The target is a TPR repeat-containing protein from Mycobacterium.

Target sequence: MARGSEAVELSGDAADELRIVAAGARADLGQLEQALTVLSTPQLDPGRTGSTAARLFYAYAEILLALGRGDEALQWFLRSAAADIDGVTDAEDRVDELGAREQK

Starting nanobody, numbered sequentially along the chain: QVQLVESGGGLVQPGRSLRLSCAASGYTFRILTLAWYRQAPGKQRELVASINMFRDTDYADSVKGRFTISRDNGKNTVYLQMNSLKPEDTAVYYCNVYNSNYWGQGTQVTVSS

Co-folded model of the target and the binder:
């Protein structure tokens, strides 16, 4: 997968895949607010579907949850599950886990 | 701060299996890319396998088909299942948050007859 300057010249999906990698790198360093900012672009559009959209929404949700923003995270896990027509994330499991917490 | 504790190393005969575990603590495990590295005496530390938050995996060519990395997000643990072990797999195995300075202490794997 290409890095750096090639992201600026790629299609929306390709650019978002690079953003996901960049956000992951920030998160691996413990820079959660910066990771969230990397993903906060106009491409973060809940109307999208497909594996790239599903992965984008999933990463965003997990970062929100790590920051303690659980209600927002649940919304984005739901959006990820809706976008995930090829089953490339475990977003449905995450929604169930967060929903089970609410039954208490 | 992330803390990583490896376990499961030992002395085994060629052809046998071991399962290494890495317990993580400190902050949210689920978003991390976790990796196993190994370092044999006199050699550079090399990447063995990695697994990201989506469970996409990558392997060194020397271990493909024999080693399997997996994660249990409920237990904050990453595993390395090592099958068909060979003497050249002898090394200290380290768990690491990929591209970070967060390393475990290492666990020795020795494969000899």

Every structure and outcome here is a computer prediction, and none comes from a binding measurement.

The first round makes p.Phe54Leu in the binder's CDR2, and the predicted verdict is improved binding. Phe54 rests against target Ile20, Arg55, Tyr58 and Thr89, while leucine keeps only Arg55 and Tyr58. Binder Met53 leaves target Tyr58, and binder Thr33 gains a hydrogen bond to target Asp28. The smaller hydrophobic side chain may let the binder settle more comfortably. The mutation is carried forward.

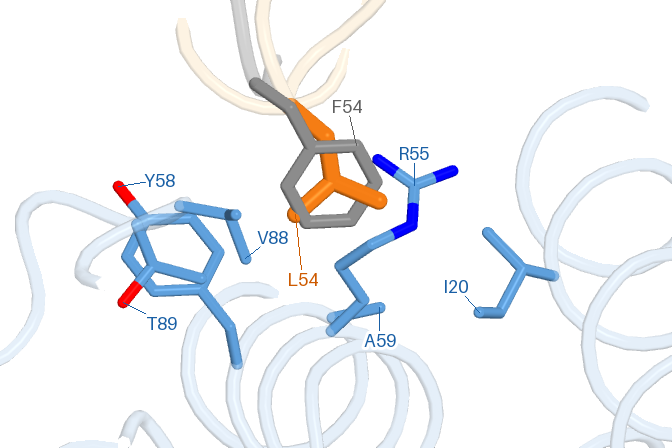
The p.Phe54Leu site, with the old side chain gray, the new one orange and target residues, including Ile20, Arg55 and Tyr58, blue. Dashes in these pictures mark polar contacts in a single prediction; some don't hold up in repeat predictions, and the text doesn't count them.

If p.Arg30Tyr goes ahead in CDR1, the running best is expected to remain the better binder. Arginine lies against target Arg94, despite their like charges. Tyrosine removes that repulsion, touches target Glu62, Leu65, Ala66 and Arg94, and hydrogen-bonds to the Ala66 backbone. These contacts apparently cannot replace arginine, whose charge may suit the acidic target residues nearby.

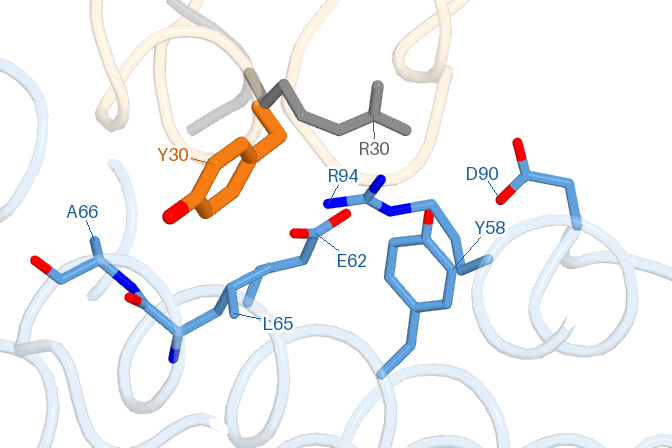
The p.Arg30Tyr site, with target Glu62, Leu65, Ala66 and Arg94.

The p.Arg30Lys variant, set against the running best, is a weaker binder in the prediction. Lysine keeps both the positive charge and the contact with target Arg94, so the contacts do not explain the loss. Arginine's flat guanidinium group, which can stack on another arginine, may matter beyond its charge.

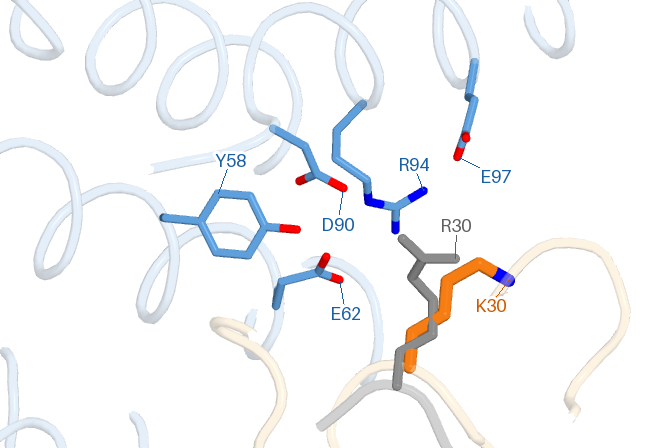
The p.Arg30Lys site, with target Glu62, Asp90, Arg94 and Glu97.

The p.Leu54Trp substitution sharply reduces predicted affinity. Leucine sits against target Arg55 and Tyr58, but with tryptophan the binder cannot be placed reliably. Since leucine also outperforms phenylalanine, a reasonable inference is that large rings fit poorly here.

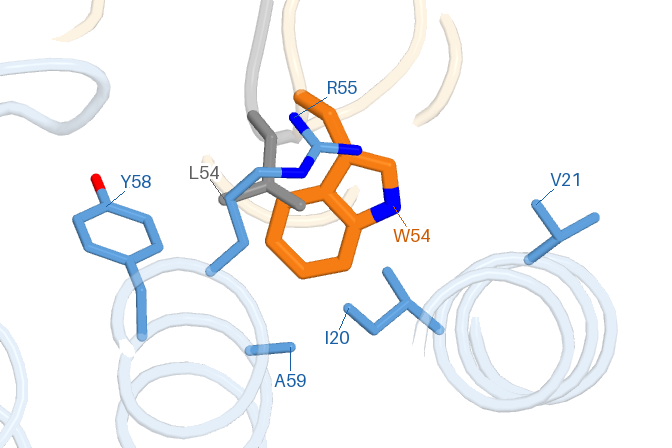
The p.Leu54Trp site, with target Ile20, Arg55 and Tyr58.

Next comes p.Val97Asp in CDR3, for which predicted affinity is about level. Valine touches target Asp28, whereas aspartate makes no lasting contact, as might be expected of one acid near another. Binder Asn99 meanwhile meets target Leu29, perhaps compensating. The running best keeps valine.

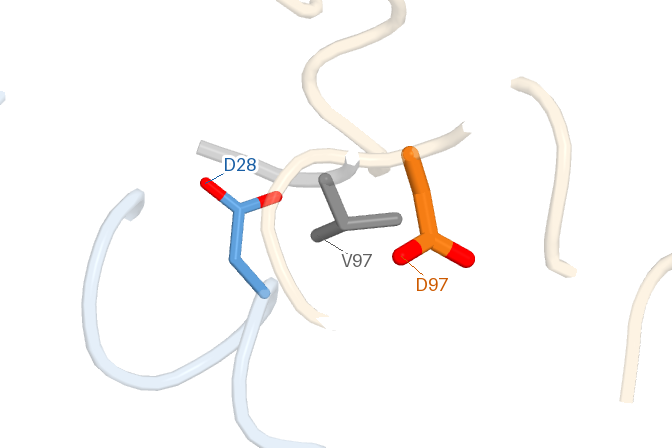
The p.Val97Asp site, with target Asp28.

Applied to CDR2, p.Met53Trp yields a far looser binder in the model. Methionine rests on the small target residue Ala59, and the variant has no dependable placement. A flexible chain can adapt to a helix surface where a rigid indole probably lacks room.

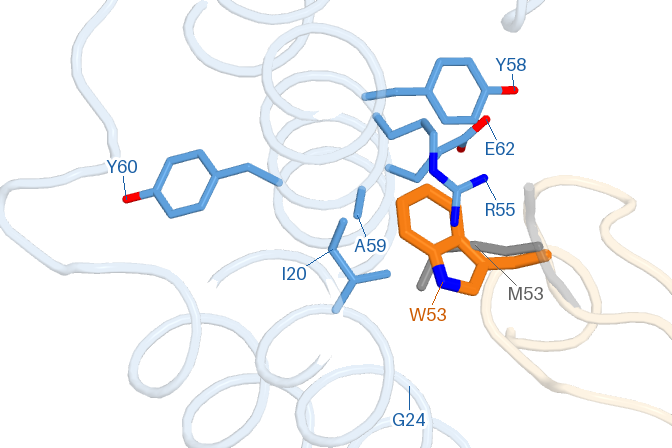
The p.Met53Trp variant overlaid on the earlier design's position, with target Gly24, Tyr58, Ala59 and Glu62.

The computed verdict on p.Asp56Glu, also in CDR2, is greatly reduced binding. Aspartate forms a salt bridge with target Arg55. Glutamate offers the same charge on a longer chain, yet the resulting complex is too uncertain to interpret. The bridge may depend on exactly where the carboxylate sits.

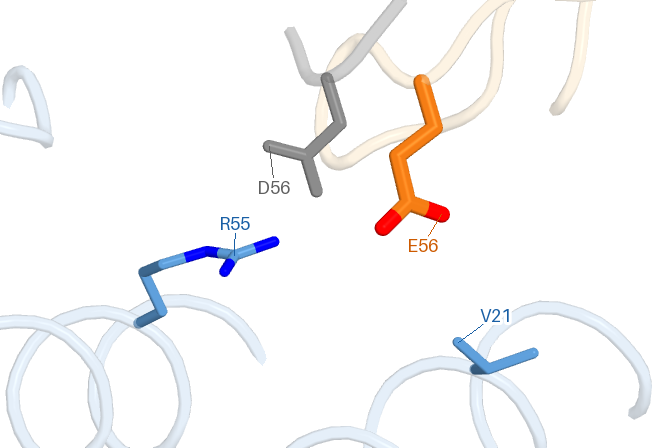
The p.Asp56Glu site, with target Val21 and Arg55.

If p.Arg55Val goes ahead in CDR2, the running best is predicted to be much the better binder. The binder's Arg55 forms a salt bridge with Asp90 in a target loop, which short, uncharged valine cannot do. No trustworthy complex emerges, so the lost charge cannot be separated from a possible change in CDR2's shape.

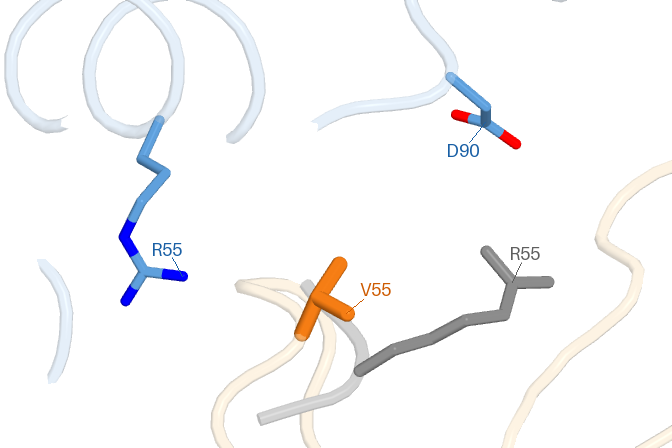
The binder's p.Arg55Val site, with the target's Arg55 and Asp90.

The p.Leu32Ser variant of CDR1 is modelled as a weaker binder than the running best. Leucine only grazes target Ala27 and Asp28, and serine grazes Asp28 alone. So small a contact change explains little; leucine may instead help support its own loop.

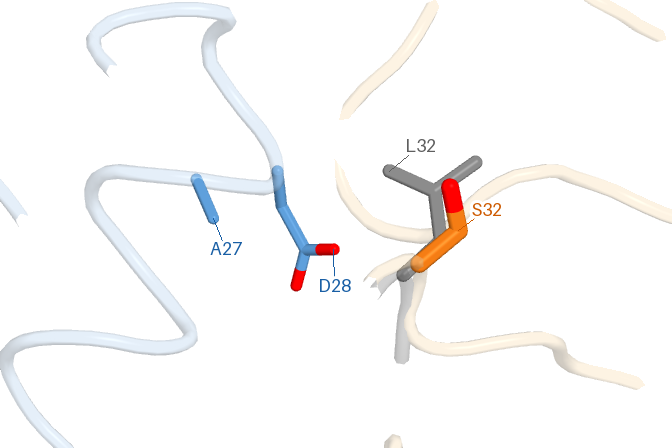
The binder's p.Leu32Ser site, with target Ala27 and Asp28.

The p.Thr28Tyr substitution in CDR1 enhances predicted affinity. Both side chains lie against target Ala66, though the ring offers a broader surface to that helix. Target Asp90 also changes salt-bridge partners, from binder Arg55 to binder Arg30. Either the ring or this rearrangement could account for the gain, and Tyr28 joins Leu54 in the running best.

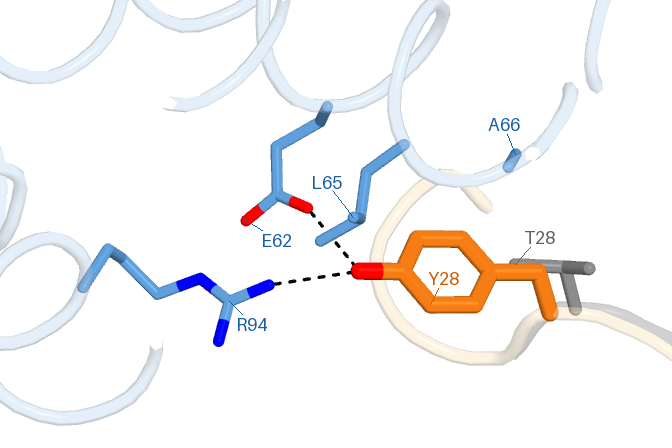
The p.Thr28Tyr site, with target Glu62, Leu65, Ala66 and Arg94.

With p.Arg30Leu, predicted affinity falls steeply. In the running best, binder Arg30 now forms salt bridges with target Glu62, Asp90 and Glu97 while lying against Arg94. Leucine can pair with none of these acids, and the model finds no convincing arrangement. Their attraction probably outweighs the cost of having Arg94 close by.

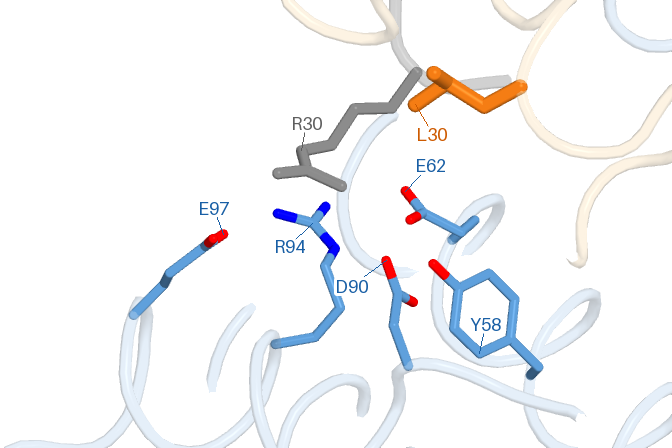
The p.Arg30Leu site, with target Glu62, Asp90, Arg94 and Glu97.

Applied to the running best, p.Leu32Phe is expected to yield a looser binder. Like leucine, phenylalanine only brushes target Ala27 and Asp28. Binder Arg55 regains its bridge to target Asp90, but binder Ile31 loses target Ala27. With both serine and phenylalanine faring worse, leucine's size and shape may be what positions CDR1.

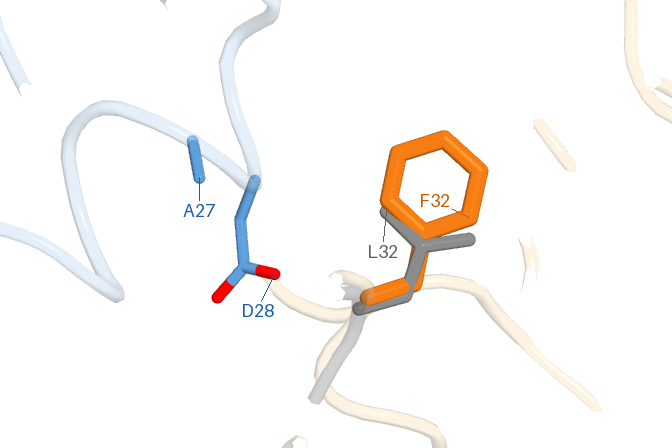
The binder's p.Leu32Phe site, with target Ala27 and Asp28.

The predicted verdict on p.Leu54Trp, now in the presence of binder Tyr28, is much reduced binding. Tryptophan adds target Ile20 to leucine's contacts with Arg55 and Tyr58, and binder Met53 reaches target Tyr58. However, binder Thr33 loses a hydrogen bond to target Asp28, and binder Asp56 loses its bridge to target Arg55. The bulky ring seems to buy packing at the expense of polar pairings.

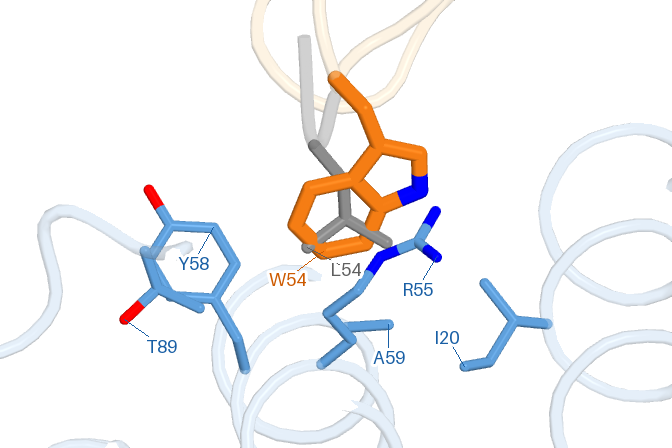
The p.Leu54Trp site, with target Ile20, Arg55, Tyr58 and Thr89.

If p.Arg30Lys goes ahead alongside binder Tyr28, the running best is expected to be the better binder by a wide margin. Arginine bridges to target Glu62, Asp90 and Glu97, whereas the lysine variant cannot be positioned with confidence. An amino group presumably cannot span these acids as a guanidinium does.

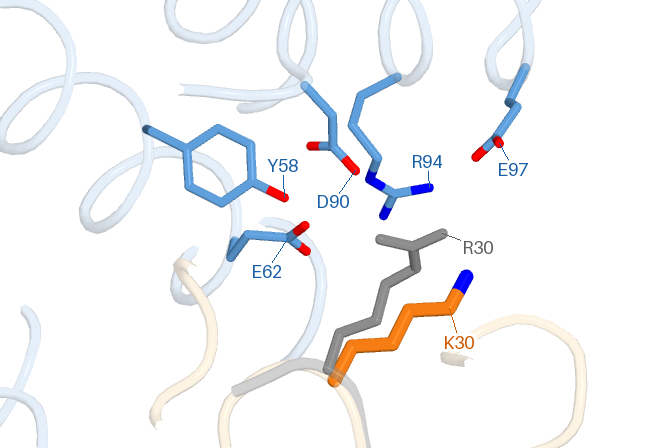
The p.Arg30Lys variant overlaid on the earlier design's position, with target Glu62, Asp90, Arg94 and Glu97.

The p.Ile31Val variant of CDR1, set against the running best, is predicted to be a stronger binder. Valine keeps isoleucine's contacts with target Ala27 and Glu62 and exchanges Ala66 for Ile63. Shorter but still branched and hydrophobic, it may nestle better between the target's helices. Val31 is carried forward with Tyr28 and Leu54.

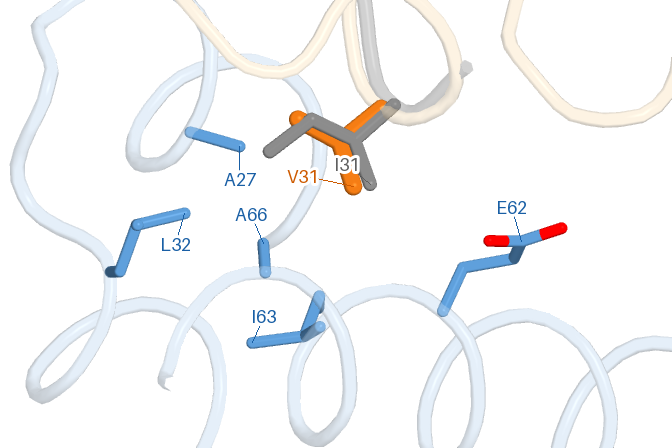
The p.Ile31Val site, with target Ala27, Glu62, Ile63 and Ala66.

The p.Tyr27Met substitution in CDR1 is roughly neutral for predicted affinity. Tyrosine hydrogen-bonds to the backbone of target Ala27 and lies against target Gly30 and Leu32, while methionine holds no consistent contact. Binder Tyr28 also loses the hydrogen bonds it makes in the running best to target Glu62 and Arg94. The contacts do not explain why this costs so little. Tyr27 stays.

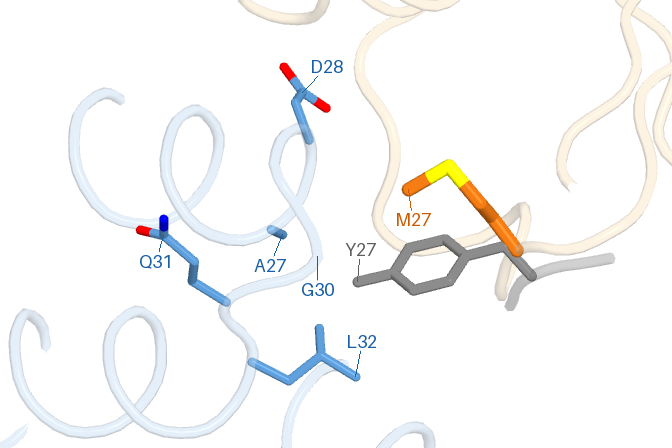
The p.Tyr27Met site, with target Ala27, Gly30 and Leu32.

For p.Tyr28Phe, predicted affinity goes down. Tyrosine hydrogen-bonds to target Glu62 and Arg94 and rests on Leu65 and Ala66. Without the hydroxyl, the binder shifts and the ring lands among target Ile20, Ala23, Gly24, Ala59, Glu62 and Ile63. Binder Tyr27 loses its bond to the target Ala27 backbone, binder Arg30 its packing against target Glu62, and binder Leu54 a contact with target Ile20. The hydroxyl may help fix the binder's placement, although the previous round suggests its bonds are not indispensable.

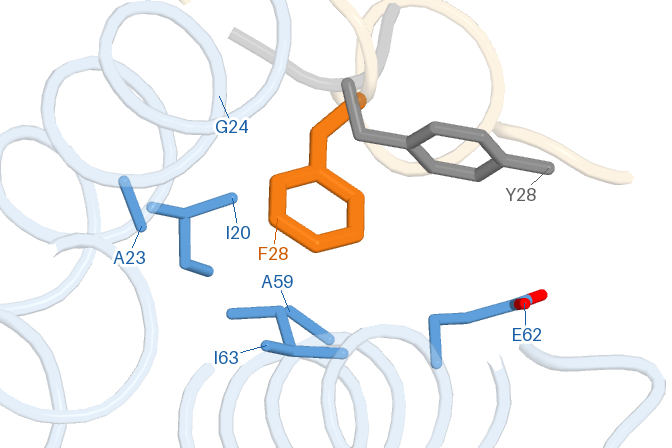
The p.Tyr28Phe site, with the old binder overlaid on the new position and target Ile20, Gly24, Ala59, Glu62 and Ile63.

Applied to this binder, p.Tyr27Arg yields a design predicted to be about equivalent to the running best. Arginine gives up tyrosine's contacts with target Ala27, Gly30 and Leu32 and only skims Ala66. Binder Tyr28 trades target Glu62, Leu65 and Arg94 for target Leu32, while binder Asn99 touches target Ala25 and hydrogen-bonds to target Asp28. The gains may offset the losses, and the running best is unchanged.

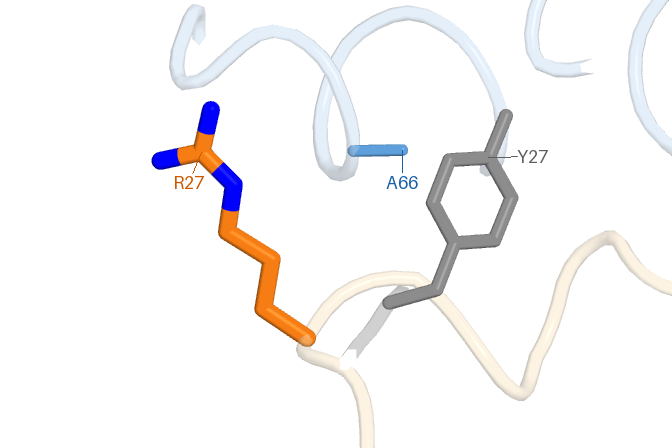
The p.Tyr27Arg site, with the old binder overlaid on the new position and target Ala66.

The computed verdict on p.Arg30Leu, this time beside binder Val31, is severely reduced binding. Arginine lies against target Glu62 and Arg94 and forms a salt bridge with Glu62, while leucine scarcely reaches either. Binder Tyr28 also loses its hydrogen bonds to both, which suggests that Arg30 helps organize this polar patch.

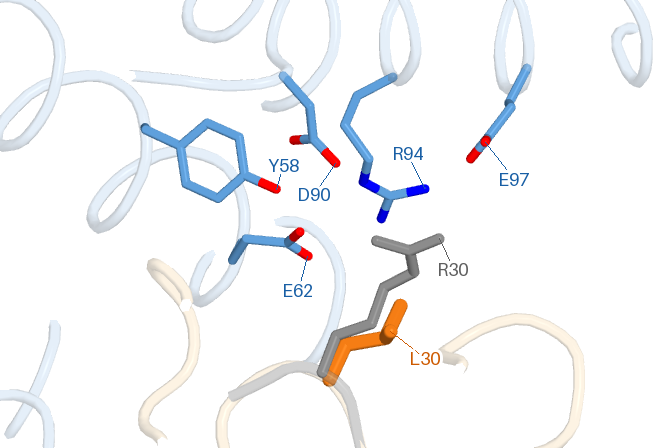
The p.Arg30Leu site, with target Tyr58, Glu62 and Arg94.

The best design overall combines p.Thr28Tyr, p.Ile31Val and p.Phe54Leu. It is predicted to bind far better than the starting nanobody, and its interface is modelled with confidence.

Final sequence: QVQLVESGGGLVQPGRSLRLSCAASGYYFRVLTLAWYRQAPGKQRELVASINMLRDTDYADSVKGRFTISRDNGKNTVYLQMNSLKPEDTAVYYCNVYNSNYWGQGTQVTVSS

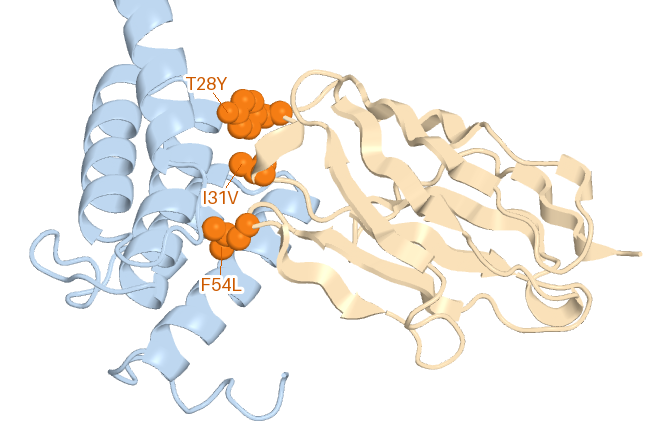
The whole final complex, with the target pale blue, the binder pale orange and the side chains that differ from the start as orange spheres.

The predictions favor a binder that meets this largely helical surface mainly through CDR1 and CDR2. In CDR1 they favor arginine at position 30, paired with target Glu62, and tyrosine at 28, with its ring on target Leu65 and Ala66 and its hydroxyl bonded to Glu62 and Arg94. Position 31 does best with compact valine against target Ala27 and Ile63, and position 32 with leucine, despite little direct contact. Binder Thr33 hydrogen-bonds to target Asp28, but no mutation tests its importance.

In CDR2 they favor hydrophobic side chains of moderate size: methionine at 53 against target Ala59, and leucine at 54 against target Ile20, Arg55 and Tyr58. Position 56 prefers the short reach of aspartate to target Arg55. Arginine at binder position 55 appears worth keeping, although its bridge to target Asp90 is absent from the final complex. Binder positions 27 and 97 tolerate the replacements tried.

The predictions argue against tryptophan at binder positions 53 and 54, valine at 55, serine or phenylalanine at 32, and tyrosine, leucine or lysine at 30. They also disfavor lengthening the acid at 56 or removing the hydroxyl at 28, so on this target even a conservative change can carry a predicted cost.